Student: The target is the conserved barrel domain protein from Sphingopyxis sp. EG6.

Target sequence: MASGEVRADVQSDGPSIEEIGDVFGLPRRGPARIVHALAQTGGEVIPDTELCALIGCSMPTLKVYTSEARTALHDLGIKGGINRERGRGYYMRRNAIPSLIQLCATARRGRGTYR

Starting binder: GWIRLNADELERFIRFMARKLGYGHLSEKIDNAVKIFRRGRDYVRSLEYDPDRRVLRIRVERNIRSPEARSLIRRLIAILRFLASAFGLRFRVE

Backbone model:
């Protein structure tokens, strides 16, 4: 590998659960884990039961976590970050995902690299 | 030194910085920050800006007991931290 300039950033990693929690003021990991999971699917619906299993929470707790996450995303201007598809589950609109990534990157610059 | 900012002054400051730096897309975040600041002002001891050091500082009440108030303050801090980052300001919470 000579002087290749295509040392691609691993931007596919996206923001971590911890970074999401810090940026959006989500002290509990559950809400941040939901945001992370929905963003990773690229806009696909995740069923309620699968989210509960993934997060390790009950259905009532899932409702609390999604409400908290939705509010936090909306505060920073991400509409369509946590949407309910009646009778199925939750999803993040595809056009909200780049906004989430950009917000976290901007916040990262302001906080330094050792946070 | 430090310039203390009330809600109206915060709004004018943020909108001025956004306009000066060409950040028209931040208007919703600015609106949200001001609304949350006004709702939570009883729990904010001070909001101050040091133009020489380019630091925005928020001092919050200690021992906030209301879960709703704690949530409101966390949301305010998150929005202000983001806006400060966008404007190239350091942000401090005390």
């Amino acid at each position: 590998m000579a002087s290749g300039e295509v040392r691609a950033d691993v931007q596919s990693d996206g923001p971590s659960i911890e970074e999401i929690g810090d940026v959006f003021g989500l002290p509990r990991r559950g809400p941040a884990r939901i945001v992370h999971a929905l963003a990773q699917t690229g806009g696909e619906v995740i069923p309620d039961t699968e989210l509960c299993a993934l997060i390790g929470c009950s259905m009532p707790t899932l409702k609390v976590y999604t409400s908290e996450a939705r509010t936090a995303l909306h505060d920073l201007g991400i509409k369509g970050g946590i949407n309910r598809e009646r009778g199925r589950g939750y999803y993040m609109r595809r056009n909200a995902i780049p906004s989430l990534i950009q917000l976290c990157a901007t916040a990262r610059r302001g906080r330094g690299t050792y946070r | 030194g430090w310039i203390r900012l009330n809600a109206d002054e915060l709004e004018r400051f943020i909108r001025f910085m956004a306009r000066k730096l060409g950040y028209g897309h931040l208007s919703e975040k600015i609106d949200n920050a001001v609304k949350i600041f006004r709702r939570g002002r009883d729990y904010v001891r001070s909001l101050e800006y040091d133009p020489d050091r380019r630091v925005l500082r928020i001092r919050v009440e200690r021992n906030i007991r209301s879960p709703e108030a704690r949530s409101l303050i966390r949301r305010l801090i998150a929005i202000l931290r983001f806006l400060a980052s966008a404007f190239g300001l350091r942000f401090r919470v005390e």

Tutor: Every structure and every effect on binding here is a computer model's judgment of the interface, not a measurement.

Student: The first variant changes the binder's glutamate 61 to alanine, serine 71 to tyrosine and serine 85 to threonine. What happens?

Tutor: Only Ser85 touched the target, grazing Thr106, Ala107 and Gly110. The variant scores above the start and becomes the parent. Thr85 rests against target Ala107 and Arg111, Tyr71 brushes target Glu68 and Thr71, and binder Tyr23 and His25 gain contacts. Threonine's extra methyl may improve packing, but its effect isn't isolated.

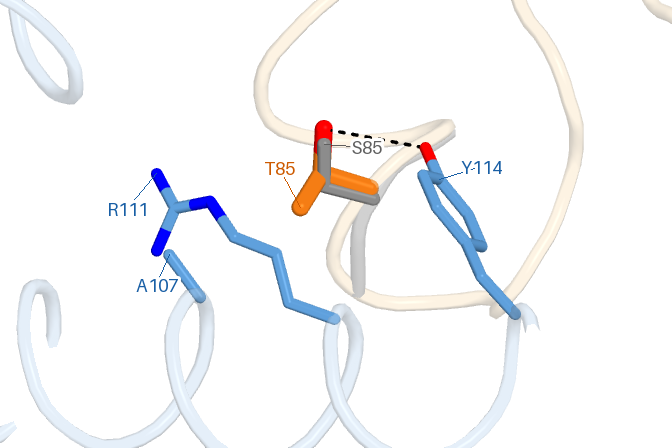
Serine 85 to threonine, with the old side chain gray, the new one orange and target Ala107, Arg111 and Tyr114 blue. Each close-up shows one of several predicted models, with close polar atoms joined by dashes; some don't hold up in repeat predictions, and the text doesn't count them.

Student: What about binder glutamate 28 to phenylalanine with phenylalanine 82 to alanine?

Tutor: Glu28 formed a salt bridge with target Lys79, while Phe82 nestled among target Val23, Leu76, Leu103 and Ala107. The modelled interaction gets much weaker, and no reliable complex emerges. Emptying that hydrophobic patch is a plausible cause, as is losing the charge pair.

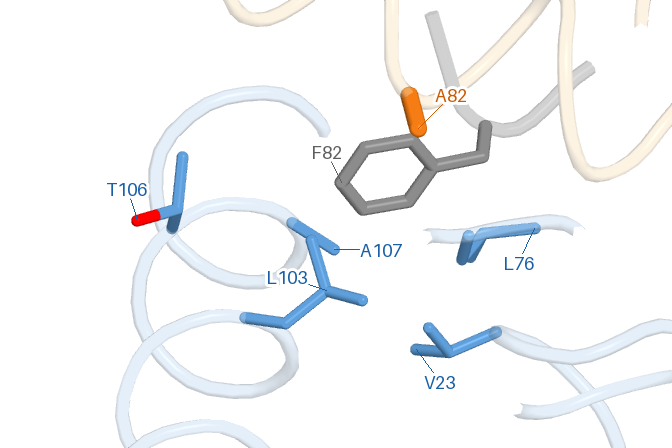
Phenylalanine 82 to alanine, beside target Val23, Leu76, Leu103 and Ala107.

Student: And returning tyrosine 71 to serine and threonine 85 to serine?

Tutor: Tyr71 grazed the target, and Thr85 lay against its Ala107 and Arg111. This is predicted to weaken binding. Ser85 makes only glancing contact, Ser71 none, and binder Tyr23 and His25 let go. At least one of the two larger residues apparently helps.

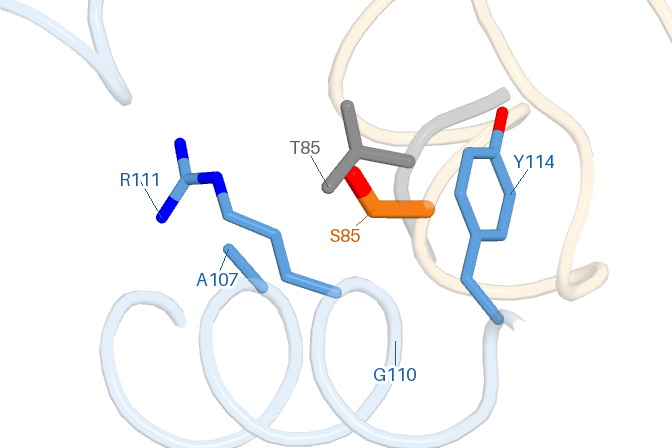
Threonine 85 to serine, near target Ala107, Gly110 and Arg111.

Student: Arginine 15 to lysine and threonine 85 to arginine?

Tutor: Arg15 had no stable partner; Thr85 had target Ala107 and Arg111. The pair is predicted to be tolerated, without gain, so the parent stays. Arg85 forms a salt bridge with target Asp22 but approaches target Arg111, so attraction and repulsion may cancel.

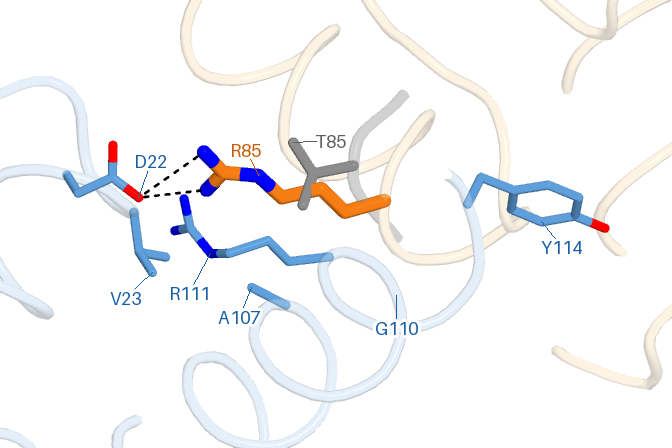
Threonine 85 to arginine, with target Asp22, Ala107 and Arg111.

Student: How about histidine 25 to threonine, isoleucine 79 to leucine and glycine 88 to leucine?

Tutor: His25 touched target Gln102 and hydrogen-bonded to Thr106, Ile79 sat against target Asp75 and Leu76, and Gly88 skimmed the target around Tyr114. The variant scores far below the parent. With no trustworthy pose, a lost hydrogen bond, altered packing and a crowded loop all remain possible explanations.

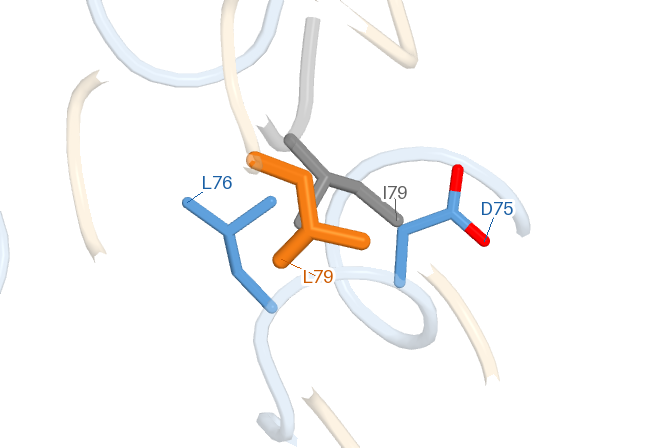
Isoleucine 79 to leucine, beside target Asp75 and Leu76.

Student: Aspartate 52 to glutamate with leucine 89 to phenylalanine?

Tutor: Both sit in loops, and only Leu89 made contact, through a backbone hydrogen bond to target Tyr114. This is expected to be a stronger binder and becomes the parent. Neither new residue steadily touches the target, so the contacts don't explain it.

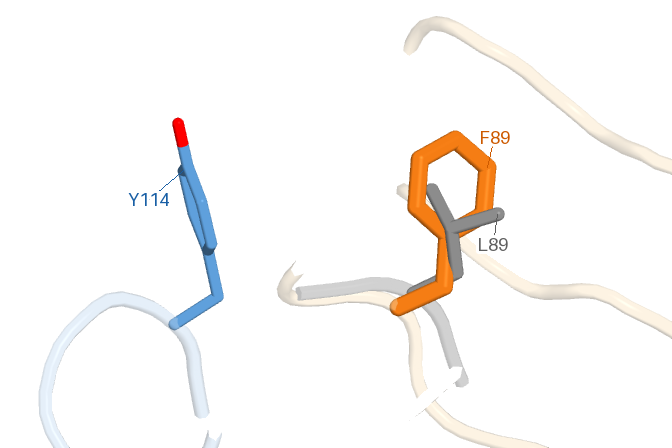
Leucine 89 to phenylalanine, near target Tyr114.

Student: What does phenylalanine 16 to aspartate do?

Tutor: Phe16, in the first helix, had no lasting target contact. The replacement is predicted to be damaging. Asp16 has none either, but binder Tyr23 and His25 lose theirs. A charge in place of an aromatic ring may disturb the binder's own packing.

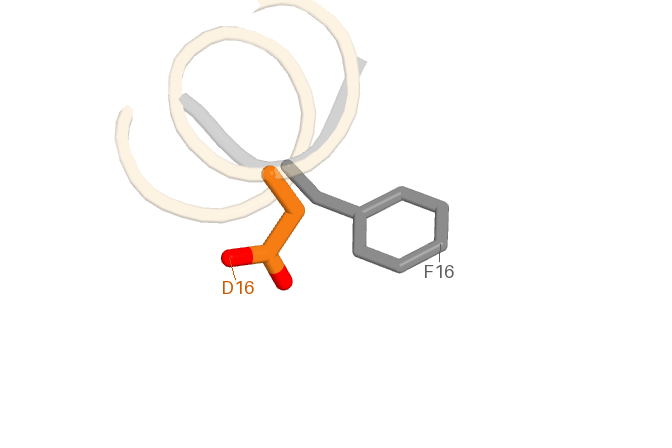
Phenylalanine 16 to aspartate, with no target residue close enough to draw.

Student: Isoleucine 79 to leucine with phenylalanine 87 to serine?

Tutor: In the third helix, Ile79 met target Asp75 and Leu76, while Phe87 had no target partner. Predicted binding weakens sharply, and the binder can't be placed reliably. Both Leu79 variants have fared badly, hinting that isoleucine's shape matters, though other replacements accompanied each.

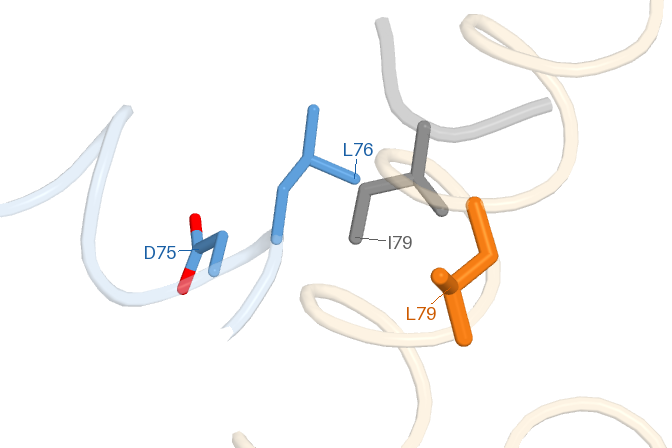
Isoleucine 79 to leucine, with target Asp75 and Leu76.

Student: And arginine 54 to tyrosine, arginine 74 to lysine and phenylalanine 87 to histidine?

Tutor: Arg54 leaned on target Tyr114, Arg74 paired with target Glu68, and Phe87 had no steady contact. The variant scores far below the parent, with no dependable pose. Either arginine could matter, or Phe87 may support the fold.

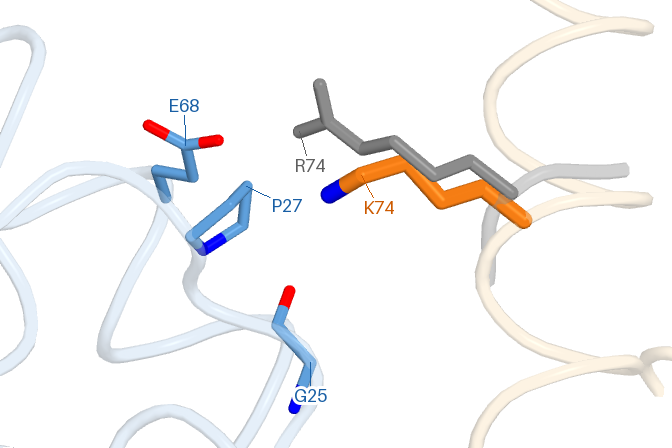
Arginine 74 to lysine, near target Gly25, Pro27 and Glu68.

Student: What about asparagine 32 to tyrosine?

Tutor: Asn32, in the second helix, hydrogen-bonded to the backbone of target His74 and Asp75. The modelled interaction gets stronger, making this the parent. Tyr32 holds no steady contact, but the binder shifts: its Arg74 trades target Glu68 for Asp75, and its Arg75 bonds to target His74's backbone. The benefit may come from this repositioning.

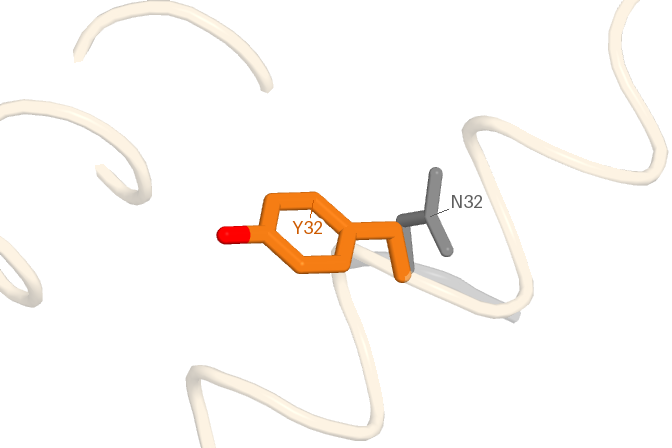
Asparagine 32 to tyrosine, with no target residue within drawing range.

Student: Phenylalanine 16 to aspartate, tyrosine 32 to asparagine and alanine 78 to lysine?

Tutor: Only Ala78 touched the target, at Asp75. The variant scores level with the parent and isn't kept. Lys78 forms a salt bridge with that aspartate, perhaps offsetting the other two replacements.

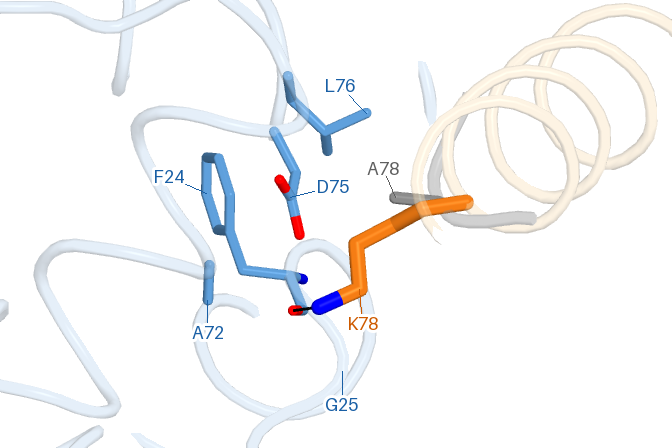
Alanine 78 to lysine, near target Gly25, Asp75 and Leu76.

Student: Tyrosine 32 to asparagine with glutamate 52 to arginine?

Tutor: Neither old residue held on to the target. This is expected to be a much weaker binder. Asn32 regains its backbone hydrogen bonds, but the pose moves and binder Arg74 loses target Asp75. That rearrangement may be the cost, though neither replacement can be singled out.

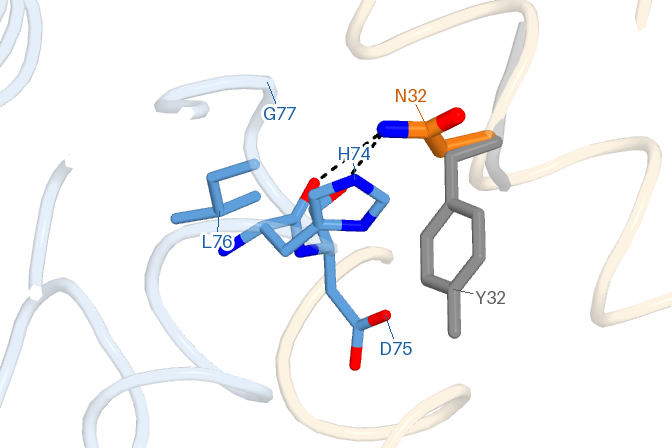
Tyrosine 32 to asparagine, beside target His74 and Asp75.

Student: How about lysine 29 to alanine with alanine 78 to lysine?

Tutor: Lys29 lay along target Leu76 and Leu103, bonding to Leu76's backbone, and Ala78 touched target Asp75. The pair is predicted to be very damaging. In a shifted pose, Ala29 retains only Leu76, and Lys78 meets target Gly25 instead of Asp75. The long lysine may seat the binder poorly here.

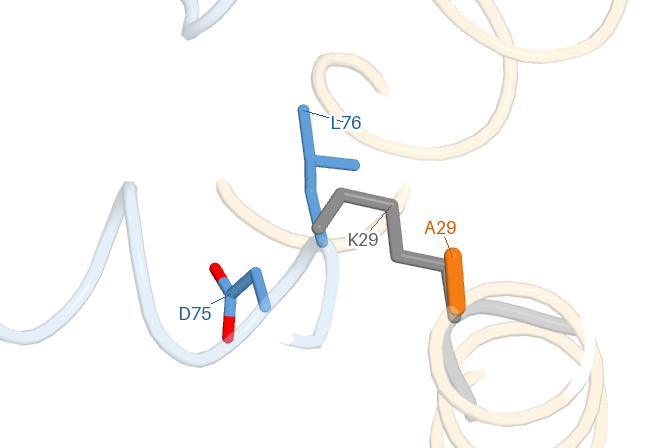
Lysine 29 to alanine, beside target Asp75 and Leu76.

Student: Tyrosine 23 to glutamate, threonine 85 to leucine and glycine 88 to valine?

Tutor: Tyr23 covered target Thr106 and Arg109, Thr85 met target Ala107 and Arg111, and Gly88 grazed target Gly110 and Tyr114. The variant scores below the parent. Leu85 and Val88 both settle against the target, but Glu23 makes no stable contact. Losing the ring may outweigh the added packing.

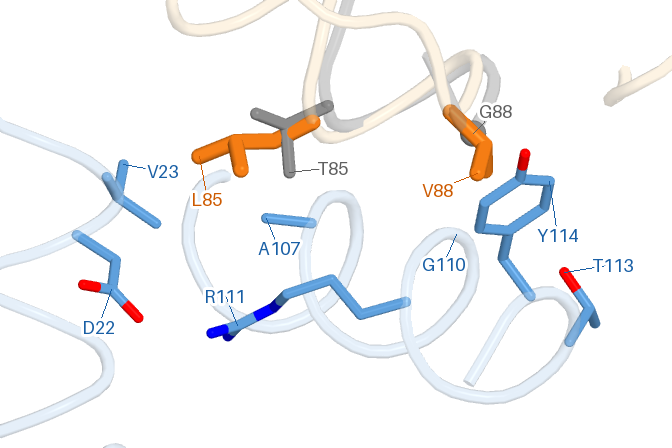
Threonine 85 to leucine and glycine 88 to valine, with target Asp22, Val23, Ala107, Gly110 and Tyr114.

Student: Lysine 29 to alanine with glutamate 52 to arginine?

Tutor: Lys29 engaged target Leu76 and Leu103; Glu52 had no partner. This is predicted to strengthen binding and becomes the parent. Ala29 keeps Leu76, Arg52 makes no steady contact, and a shift lets binder Tyr32 hydrogen-bond to target His74. Each replacement appeared earlier in a much poorer variant, so their effects seem to depend on context.

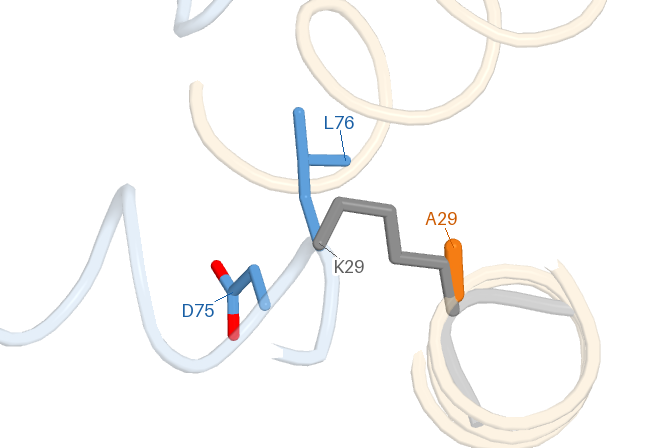
Lysine 29 to alanine, with target Asp75 and Leu76.

Student: What does isoleucine 14 to leucine do?

Tutor: Ile14, in the first helix, had no steady target contact. Predicted binding is about unchanged, and the parent stays. Leu14 also stays off the target, presumably filling the same hydrophobic role.

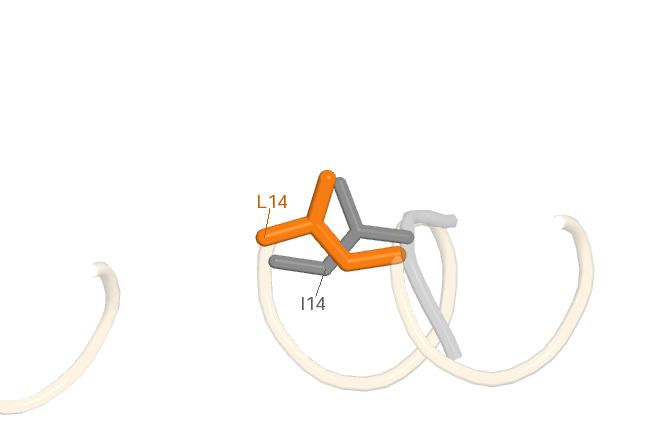
Isoleucine 14 to leucine, with no target residue near enough to show.

Student: And alanine 29 to glycine?

Tutor: Ala29 rested on target Leu76. The modelled interaction gets far weaker. That contact vanishes, the pose shifts, and binder Tyr23 and His25 lose target Thr106. The methyl probably helps seat the second helix, which glycine may also loosen.

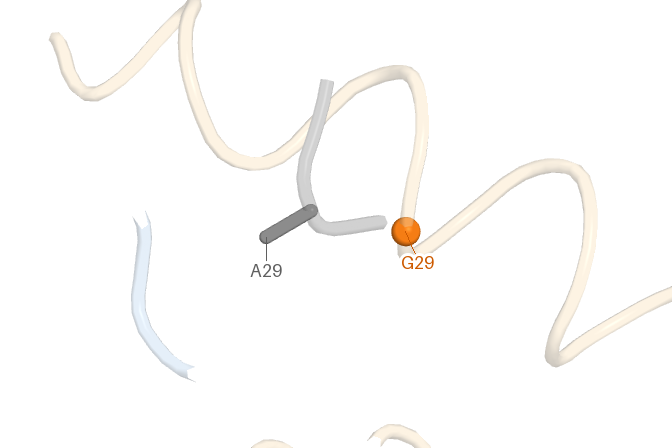
Alanine 29 to glycine, with no target residue close enough to appear.

Student: Tyrosine 32 to asparagine with glycine 40 to valine?

Tutor: Tyr32 hydrogen-bonded to target His74 and touched Asp75; Gly40 had no target partner. The pair is predicted to be advantageous and is carried forward. Asn32 bonds to the backbone of both target residues. Val40 makes no stable contact but might stiffen the second helix; their contributions can't be separated.

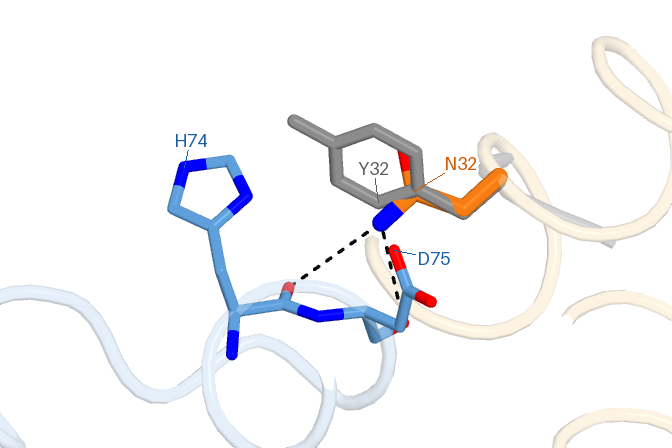
Tyrosine 32 to asparagine, with target His74 and Asp75.

Student: Glutamate 28 to leucine?

Tutor: Glu28 touched target Gly77 and paired with Lys79. The replacement is predicted to be tolerated, but isn't kept. Leu28 retains only the Gly77 contact, suggesting that the salt bridge adds little.

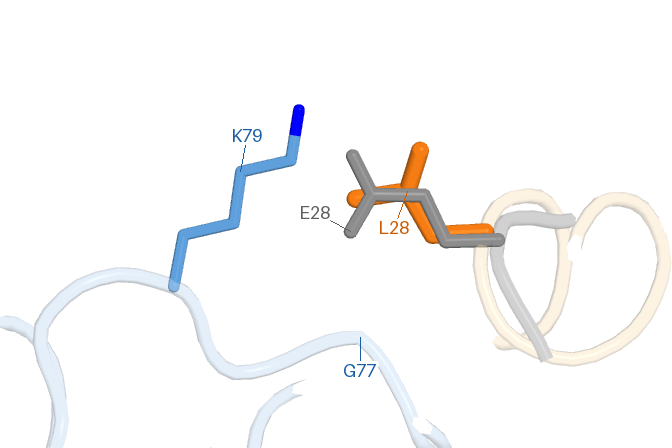
Glutamate 28 to leucine, beside target Gly77 and Lys79.

Student: Which design is best overall?

Tutor: The parent that gained Val40, which scores far above the start. It carries Ala29, Val40, Arg52, Ala61, Tyr71, Thr85 and Phe89, with Asn32 restored.

Final binder: GWIRLNADELERFIRFMARKLGYGHLSEAIDNAVKIFRRVRDYVRSLEYDPRRRVLRIRVARNIRSPEARYLIRRLIAILRFLATAFGFRFRVE

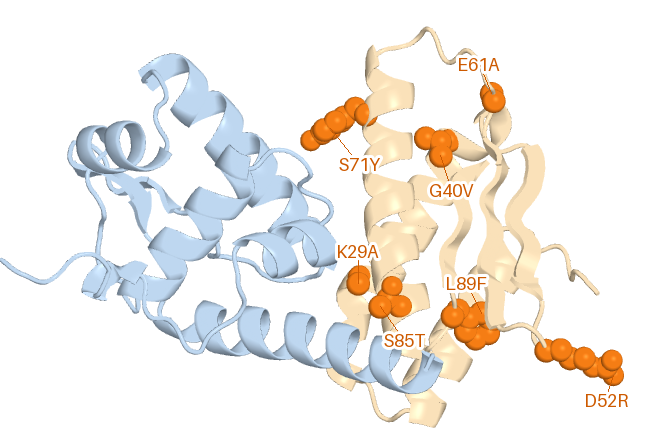
The final complex, with the target pale blue, the binder pale orange and side chains that differ from the start as orange spheres.

Student: So what does this target want from a binder?

Tutor: The predictions favor hydrophobic side chains on the binder's third helix: Phe82 against target Val23, Leu76, Leu103 and Ala107, and Ile79 against target Asp75 and Leu76. Flanking them, positive Arg75 pairs with target Asp75, and compact Thr85 meets target Ala107 and Arg111.

Around the second helix, they favor at least a methyl at position 29 to reach target Leu76, a hydrogen-bonding residue at 32 for target His74, and the rings of Tyr23 and His25 beside target Thr106. Binder position 28 accepts glutamate or leucine.

They argue against glycine at binder position 29 and, on its own, aspartate at 16. Variants that shrink Phe82, put leucine at 79 or replace Tyr23 or Phe87 also score lower, though always with other replacements present. Because the pose can shift, a replacement's predicted effect in one combination may not hold in another.